Substitutions in a minibinder against a ParB/Sulfiredoxin domain-containing protein

The target is a ParB/Sulfiredoxin domain-containing protein from Flavobacteriaceae.

Target sequence: MKIDLNEYEQDDQDRYNRIKELTKDDLSRISPKWAFGKNHLKCTDPKFFPDSDYVIIQLNLPKLISSTNFIELNPNKLITDDINDFRYVEIIERWKIGLFIDPPIISLANNEEKIRIIDGRHRTIAAYLTGAEMIPVAVHKSFNIERLEHLK

Starting binder sequence: MEEVTLRNAKGFLLHLAFSGRLKKLIVSSDKKYYYFIITDSDGNVYKYKAKKRYRPYRIDKKEFDFDGNLDSTLEPLKQLFNLLPD

Co-folded model of the target and the binder:
Amino acid sequence: MKIDLNEYEQDDQDRYNRIKELTKDDLSRISPKWAFGKNHLKCTDPKFFPDSDYVIIQLNLPKLISSTNFIELNPNKLITDDINDFRYVEIIERWKIGLFIDPPIISLANNEEKIRIIDGRHRTIAAYLTGAEMIPVAVHKSFNIERLEHLK
Amino acid sequence: MEEVTLRNAKGFLLHLAFSGRLKKLIVSSDKKYYYFIITDSDGNVYKYKAKKRYRPYRIDKKEFDFDGNLDSTLEPLKQLFNLLPD
Repeated sequence: MKIDLNEYEQDDQDRYNRIKELTKDDLSRISPKWAFGKNHLKCTDPKFFPDSDYVIIQLNLPKLISSTNFIELNPNKLITDDINDFRYVEIIERWKIGLFIDPPIISLANNEEKIRIIDGRHRTIAAYLTGAEMIPVAVHKSFNIERLEHLK
Repeated sequence: MEEVTLRNAKGFLLHLAFSGRLKKLIVSSDKKYYYFIITDSDGNVYKYKAKKRYRPYRIDKKEFDFDGNLDSTLEPLKQLFNLLPD
């Protein structure tokens, strides 16, 4: 779905234009920061998202990208003049100022060869485009995580 | 109606889904908020709102009924989450 930038508030337009002008070199200087463990700020409230039900697994990010169905999203472009561009704008700006974002959540509920990301497709792609080689993912303990060994 | 982050609303839906307790979900939006009306298998009703980041973006009202099966519950949630920002 194409965006009409004039429908957005000026702050959003300015933010969009700043991110649109980032070069590949600029992106490579951004270090994704993930909210998990004892040494980070949590972005979720455990009352709503009980961490104990999930395990965090480090995956090879290029392998995850090639194994995931992103549907309408292009994992090779940050800005595509699409409504989804603003999701990347927020993610990149948070990392630029050293803030943390929760790991994506993976589903293994189907028997498909492609991995399904329940939540966090945009933060996965954004990290990939910064050149990150690894990504932490949250997987519910009820899944057979051995299915992820080839993506480590 | 309690204001939560969108991440917490998604997390709560997943929590209910994985425990087989998600029964019904109604999602809508206006200019400022997404609205979630959630019914669990005990009949408890939870009403949450989450602030919209990108105000021109709207979703039409969506209603879901769930049978307690994980696979059939997660699929519509994945589709809904694809429409919502992070």

All structures and binding effects described here are predicted by computation, and none is measured in the laboratory.

The first mutant, with binder substitutions V4->L, F12->I, L14->M and L83->I, is predicted to bind far worse than its parent, the starting design. It has no reliable docked structure. In the parent, V4 and F12 pack against target F48, and L14 against target I118. These nonpolar contacts may be sensitive to shape, but no single substitution can be blamed.

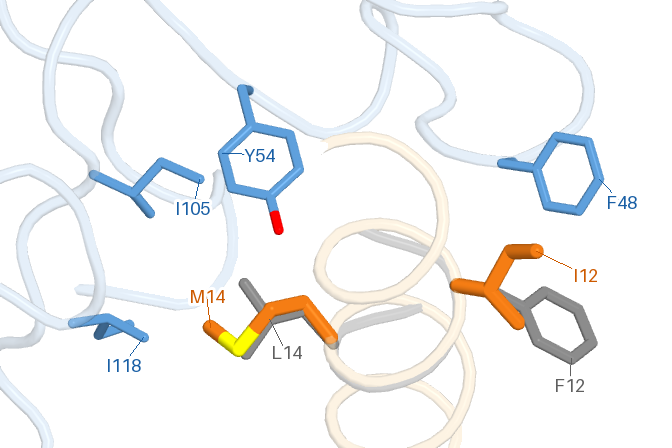
L14->M and F12->I, laid onto the parent's pose, with old side chains gray, new ones orange and target F48, Y54, I105 and I118 blue. These views use one predicted model apiece and draw its polar contacts as dashes; the text goes by what most predictions agree on, which may be fewer bonds.

With F12->I, Y54->N, Y57->I and L84->K introduced, predicted affinity falls sharply. The binder again cannot be placed with confidence. The mutant gives up aromatic rings at F12, at Y54, which lies against target Y8, D12 and F86, and at Y57, which meets target I83. Smaller side chains would probably cover these surfaces less well.

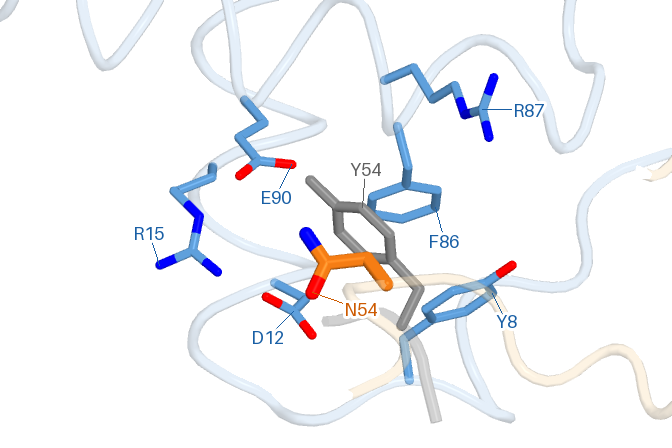
Y54->N, with target Y8, D12, F86 and E90.

With L14->E, Y48->G, R53->N and L70->I, the mutant is expected to rank far below the parent as a binder. Its binding geometry is unresolved. Plausible costs are a charge beside nonpolar target I118, loss of the Y48 ring from target F48, and loss of the R53 salt bridges to target D12 and E90.

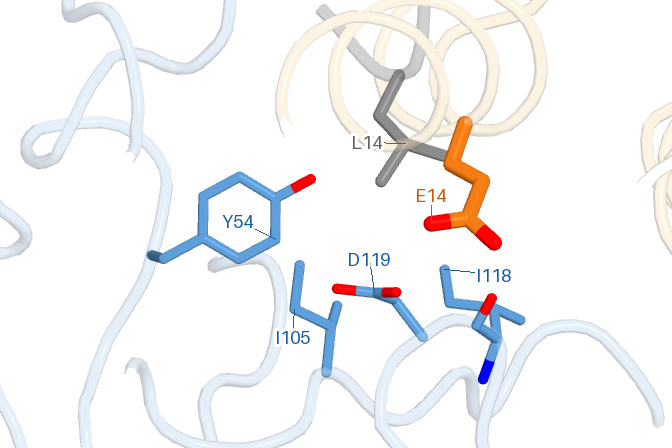
L14->E, with target Y54, I105, I118 and D119.

N8->E, L74->F, K78->E and D86->Q are tried next, and modelled binding drops. In the binder's second helix, E78 pairs with target R116 and R121, and F74 reaches target I118. However, position 8 loses its hydrogen bond to the target D45 backbone, Q86 keeps only a hydrogen bond in place of the salt bridge to target R123, and binder E75 no longer pairs with target R116. The losses apparently outweigh the gains.

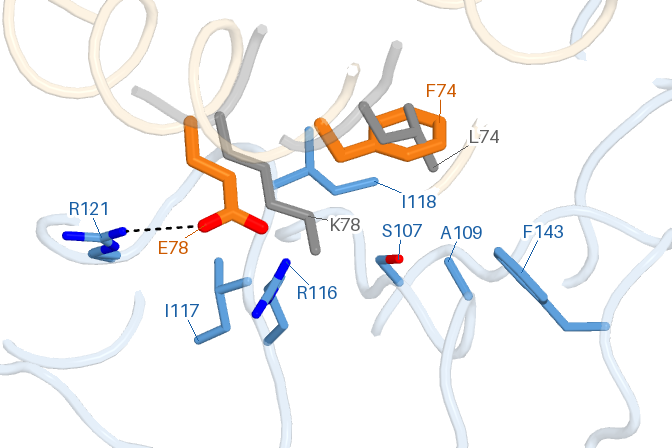
K78->E and L74->F, with target R116, I118 and R121.

The S41->T, K78->A mutant is predicted to outperform the parent, and it becomes the new parent. Position 41 has no persistent target contact in either form. K78 places a positive charge near target R116, whereas alanine keeps the packing against target R116 and I118 without that charge. Relief of repulsion is the likely explanation, although the substitutions are not tested separately.

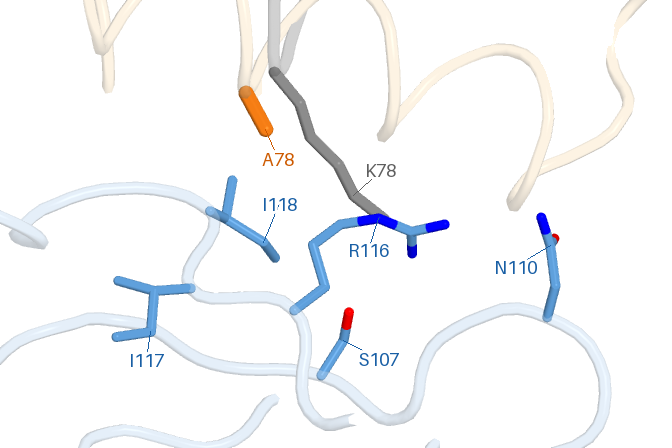
K78->A, with target R116 and I118.

With Y48->M, R53->F, E75->K and F81->T introduced, computed affinity falls steeply. The salt bridges from R53 to target E90 and from E75 to target R116 disappear, and K75 brings a positive charge to that arginine. M48 still touches target F48. T81 makes hydrogen bonds to target R87 and I118 in place of the ring's packing on target I118 and D119, which does not appear to compensate.

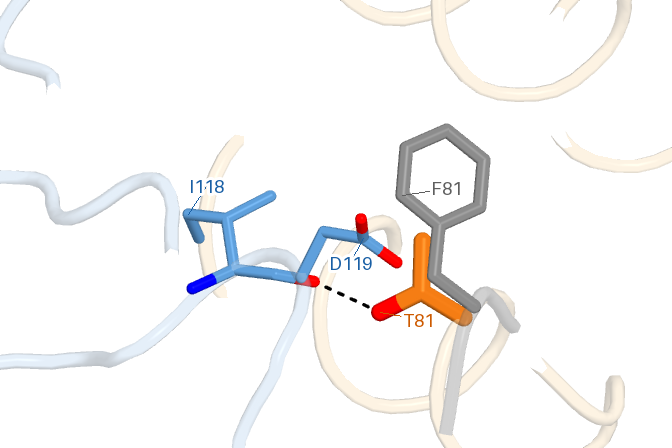
F81->T, with target I118 and D119.

With V4->I, H15->Q, N44->K and E63->P, the mutant is expected to rank above the parent, and it is carried forward as the new parent. Q15, in the first helix, keeps the histidine's contact with target P50 and adds hydrogen bonds to the backbone of target K47 and F48. I4 packs on target F48 as valine does, while positions 44 and 63 make no lasting target contact. The glutamine amide is a plausible, but not isolated, source of the gain.

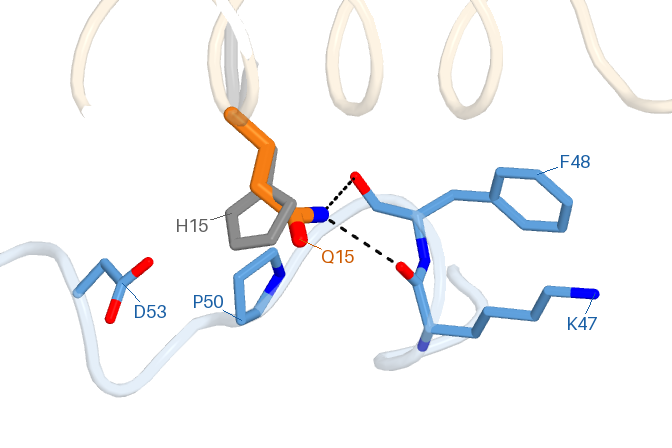
H15->Q, with target K47, F48 and P50.

The next mutant carries N8->L, R53->M, E75->Y and L84->I, and modelled binding drops sharply. No dependable complex emerges. Leucine cannot reproduce the side-chain hydrogen bonding of N8, which in the parent engages the target D45 backbone. The uncharged replacements at 53 and 75 cannot form salt bridges with target E90 and R116.

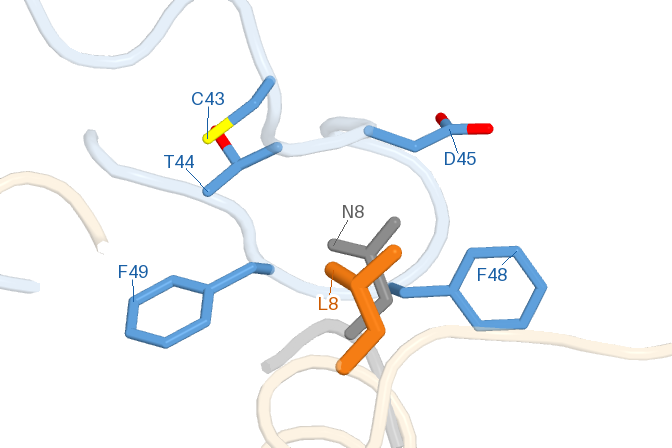
N8->L, laid onto the parent's pose, with target C43, D45 and F48.

Predicted binding of the Y48->A, R53->N, L70->Y, N82->D mutant falls far short of the parent's. Its placement is also uncertain. The substitutions remove the ring that meets target F48 and the charge that pairs with target E90. They also enlarge the side chain against target F143 and add a charge at 82, whose backbone bonds to target R87. Their separate effects are unknown.

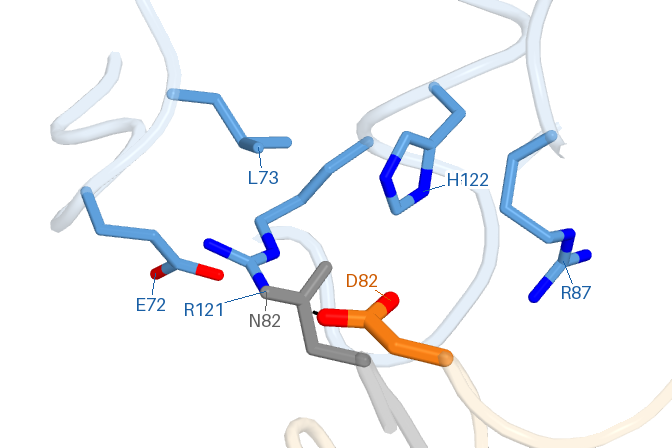
N82->D, with target E72, R87 and R121.

With I4->E, Q15->R, P56->D and L83->E introduced, predicted affinity falls. R15 keeps the hydrogen bond to target K47 but loses the one to target F48, and E4 sets a charge against the F48 ring. D56 gains a salt bridge to target R87 but gives up proline's packing on target E7 and Y8. Added charge seems a poor exchange for the parent's contacts.

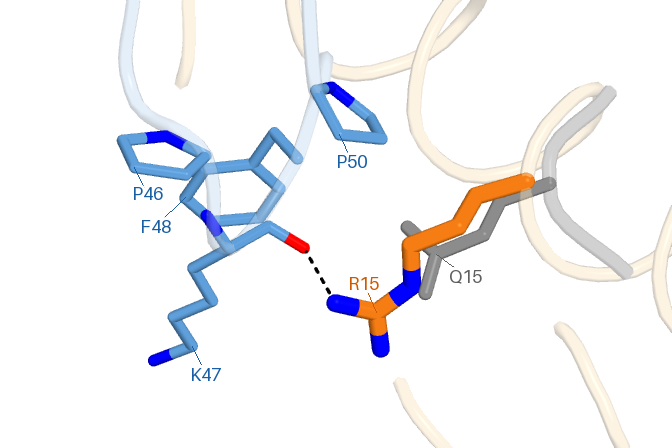
Q15->R, with target K47, F48 and P50.

With Q15->I and F18->H, the mutant is expected to rank alongside the parent, which is retained. I15 trades hydrogen bonds to the target backbone for packing on target F48, and still meets target P50. H18 stays against target H140 and F143 but loses target Y54. Both positions seem to allow alternatives, unless opposing effects cancel.

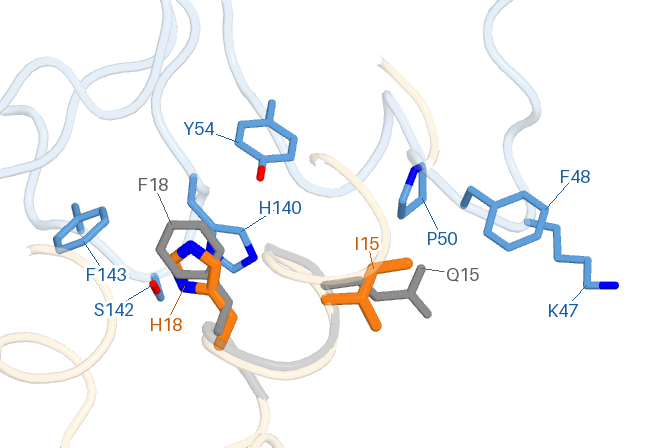
F18->H and Q15->I, with target F48, P50, Y54, H140 and F143.

When R7->D, Y48->W, E75->Y and A78->T are tried, modelled binding drops. R7 lies along target T44 and F49 and pairs with target D102, whereas the short, acidic D7 only grazes target C43 and T44. Y75 cannot keep the salt bridge to target R116, and T78 loses contact with that residue. W48 still packs on target F48, so the lost charge pairs are the more evident costs.

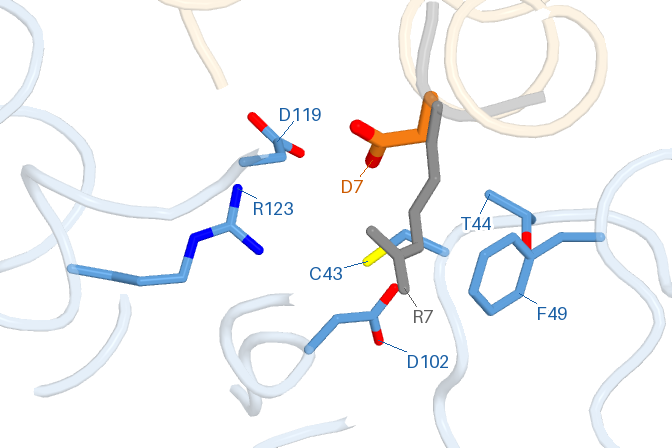
R7->D, with target C43, T44, F49 and D102.

The F18->M, Y57->F, L74->F, P85->A mutant is predicted to underperform the parent by a wide margin. F57 lacks the tyrosine hydroxyl, loses the hydrogen bond to the target I83 backbone and leaves target Y8. M18 loses target Y54, and A85 scarcely reaches target R87. F74 gains target S107 and F143 but leaves target R116. Several losses may add up here.

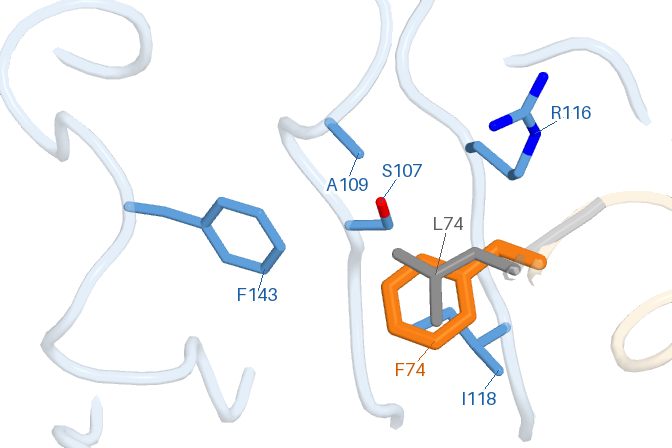
L74->F, with target S107, R116, I118 and F143.

With Y54->F, R55->P, P56->N and Q79->K introduced, computed affinity holds steady, and the parent stays. Binder F54 still packs on target Y8 and F86 without the hydrogen bond to target E90, suggesting that the ring matters more than the hydroxyl. N56 keeps contact with target Y8 and hydrogen-bonds to it. Positions 55 and 79 have little contact to lose.

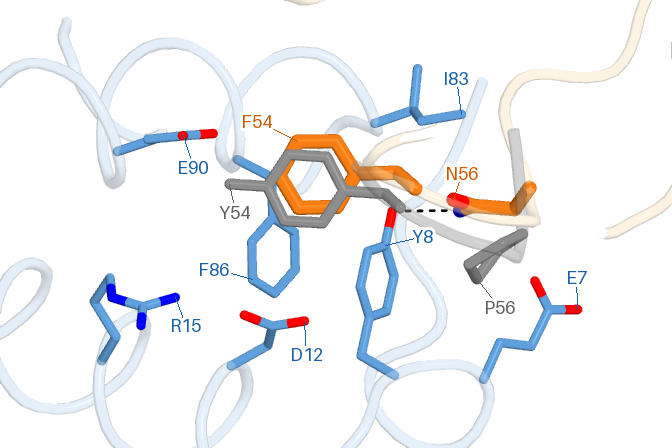
Y54->F and P56->N, with target E7, Y8, F86 and E90.

With N8->V, F18->R, R53->Y and L83->F, the mutant is expected to rank far below the parent. V8 loses the hydrogen bond to target D45, and nearby binder F12 and Q15 lose theirs to the backbone of target F48 and K47, suggesting a looser hold on that loop. R18 retains only target H140 from the aromatic patch, and Y53 lies on target R94 instead of pairing with target E90.

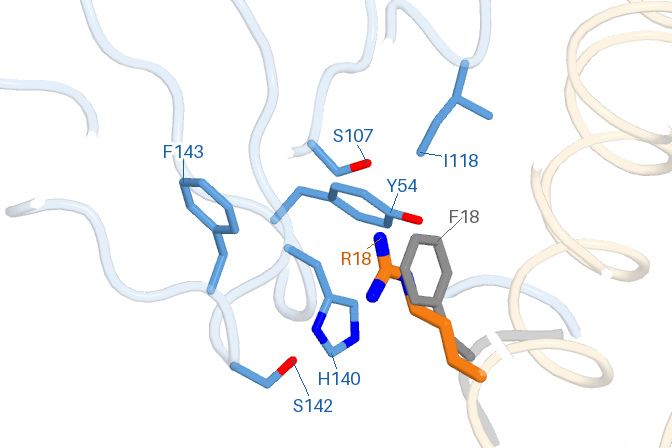
F18->R, with target Y54, H140 and F143.

R53->N, R55->Y, N82->W and P85->E are tried together, and modelled binding drops. N53 makes no persistent contact, and neighboring binder Y54 comes away from target Y8 and F86. E85 hardly meets target R87 despite its opposite charge. New contacts from Y55 to target N84 and from W82 to target R121 apparently do not make up the difference.

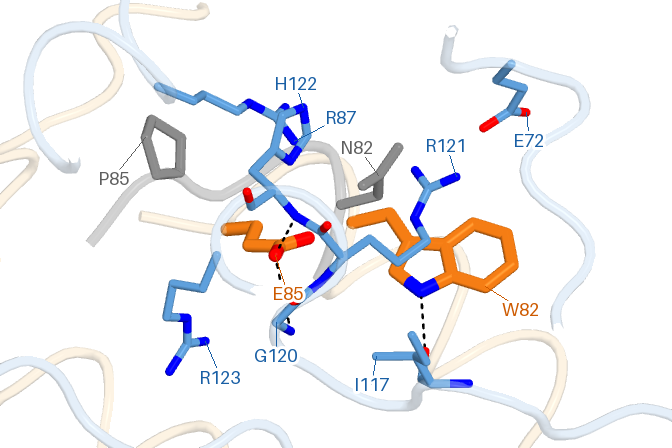
N82->W and P85->E, with target R87, R121 and R123.

The F12->W, F18->I, Q79->R, L84->F mutant is predicted to bind less well than the parent. W12 preserves both packing and backbone hydrogen bonding with target F48. I18 keeps target H140 but loses target Y54 and F143, perhaps because a branched side chain fits this patch less well than a ring. R79 gains contact with target I71, and the F84 backbone with target R87.

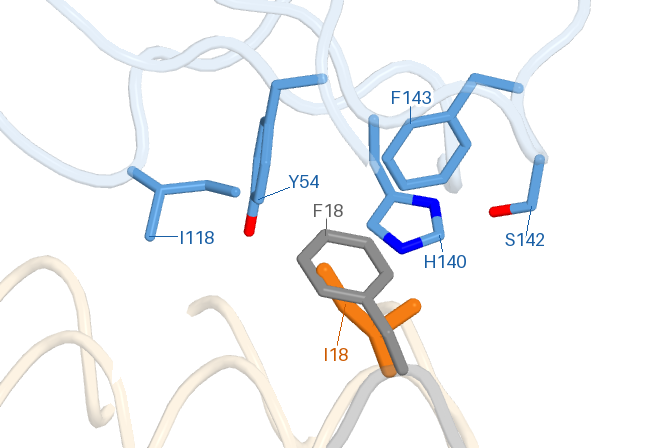
F18->I, with target Y54, H140 and F143.

With Q79->V and L84->I introduced, predicted affinity falls. The parent's Q79 only brushes target I71 and R121, and L84 only brushes target R87; neither replacement makes a stable contact. Such small changes in contact do not explain the result.

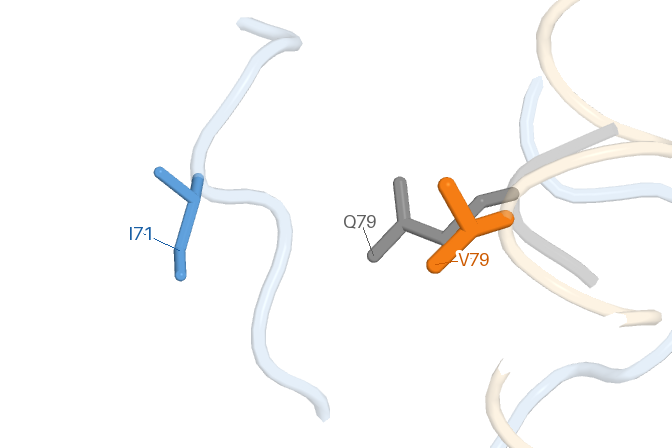
Q79->V, with target I71.

With K10->L, R53->L, P56->D and L83->F, the mutant is expected to rank far below the parent. L10 and L53 still touch target D119 and E90, respectively, but the salt bridges are gone, suggesting that packing cannot replace charge at these acidic sites. D56 loses the contacts with target E7 and Y8, and F83 remains marginal.

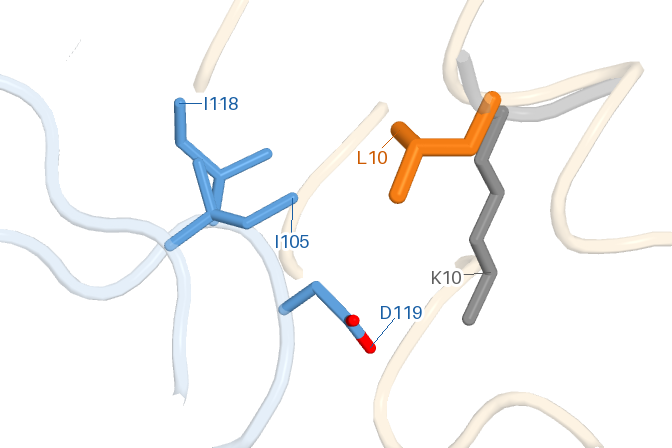
K10->L, with target I105, I118 and D119.

The best design overall carries V4->I, H15->Q, S41->T, N44->K, E63->P and K78->A. It is predicted to bind far better than the starting design, with a confidently modelled interface.

Final binder sequence: MEEITLRNAKGFLLQLAFSGRLKKLIVSSDKKYYYFIITDTDGKVYKYKAKKRYRPYRIDKKPFDFDGNLDSTLEPLAQLFNLLPD

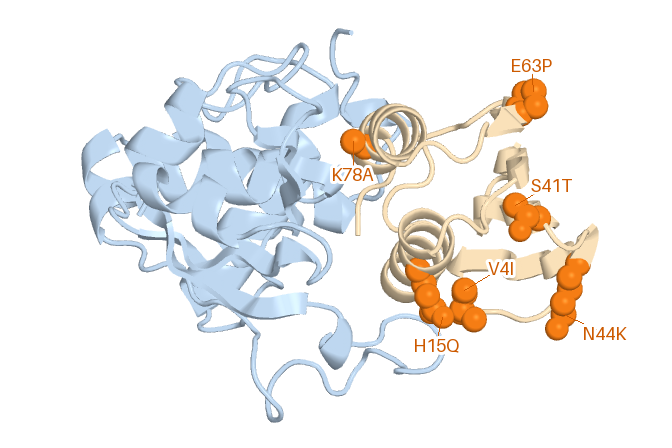
The whole final complex, with the target pale blue, the binder pale orange and side chains that differ from the start as orange spheres.

The predictions favor a binder that surrounds target F48 with nonpolar side chains, here I4, F12 and Y48, and hydrogen-bonds to the nearby target backbone through N8, F12 and Q15. They favor rings at binder 18, against target H140 and F143, and at binder 54, against target Y8 and F86, with tyrosine at 57 beside target I83. The I15, H18 and F54 alternatives are tolerated in the combinations tried. Target I118 suits nonpolar partners, here L14, L74, A78 and F81.

Around these contacts, the predictions favor complementary charges: binder R7, K10 and R53 opposite target D102, D119 and E90, and binder E75 and D86 opposite target R116 and R123. They disfavor positive charge at 75 or 78 near target R116, and loss of the rings at 12, 18, 48 or 54. Every mutant that replaces N8, R53 or E75 has weaker predicted binding. Because substitutions are always made in groups, each of these preferences remains an inference.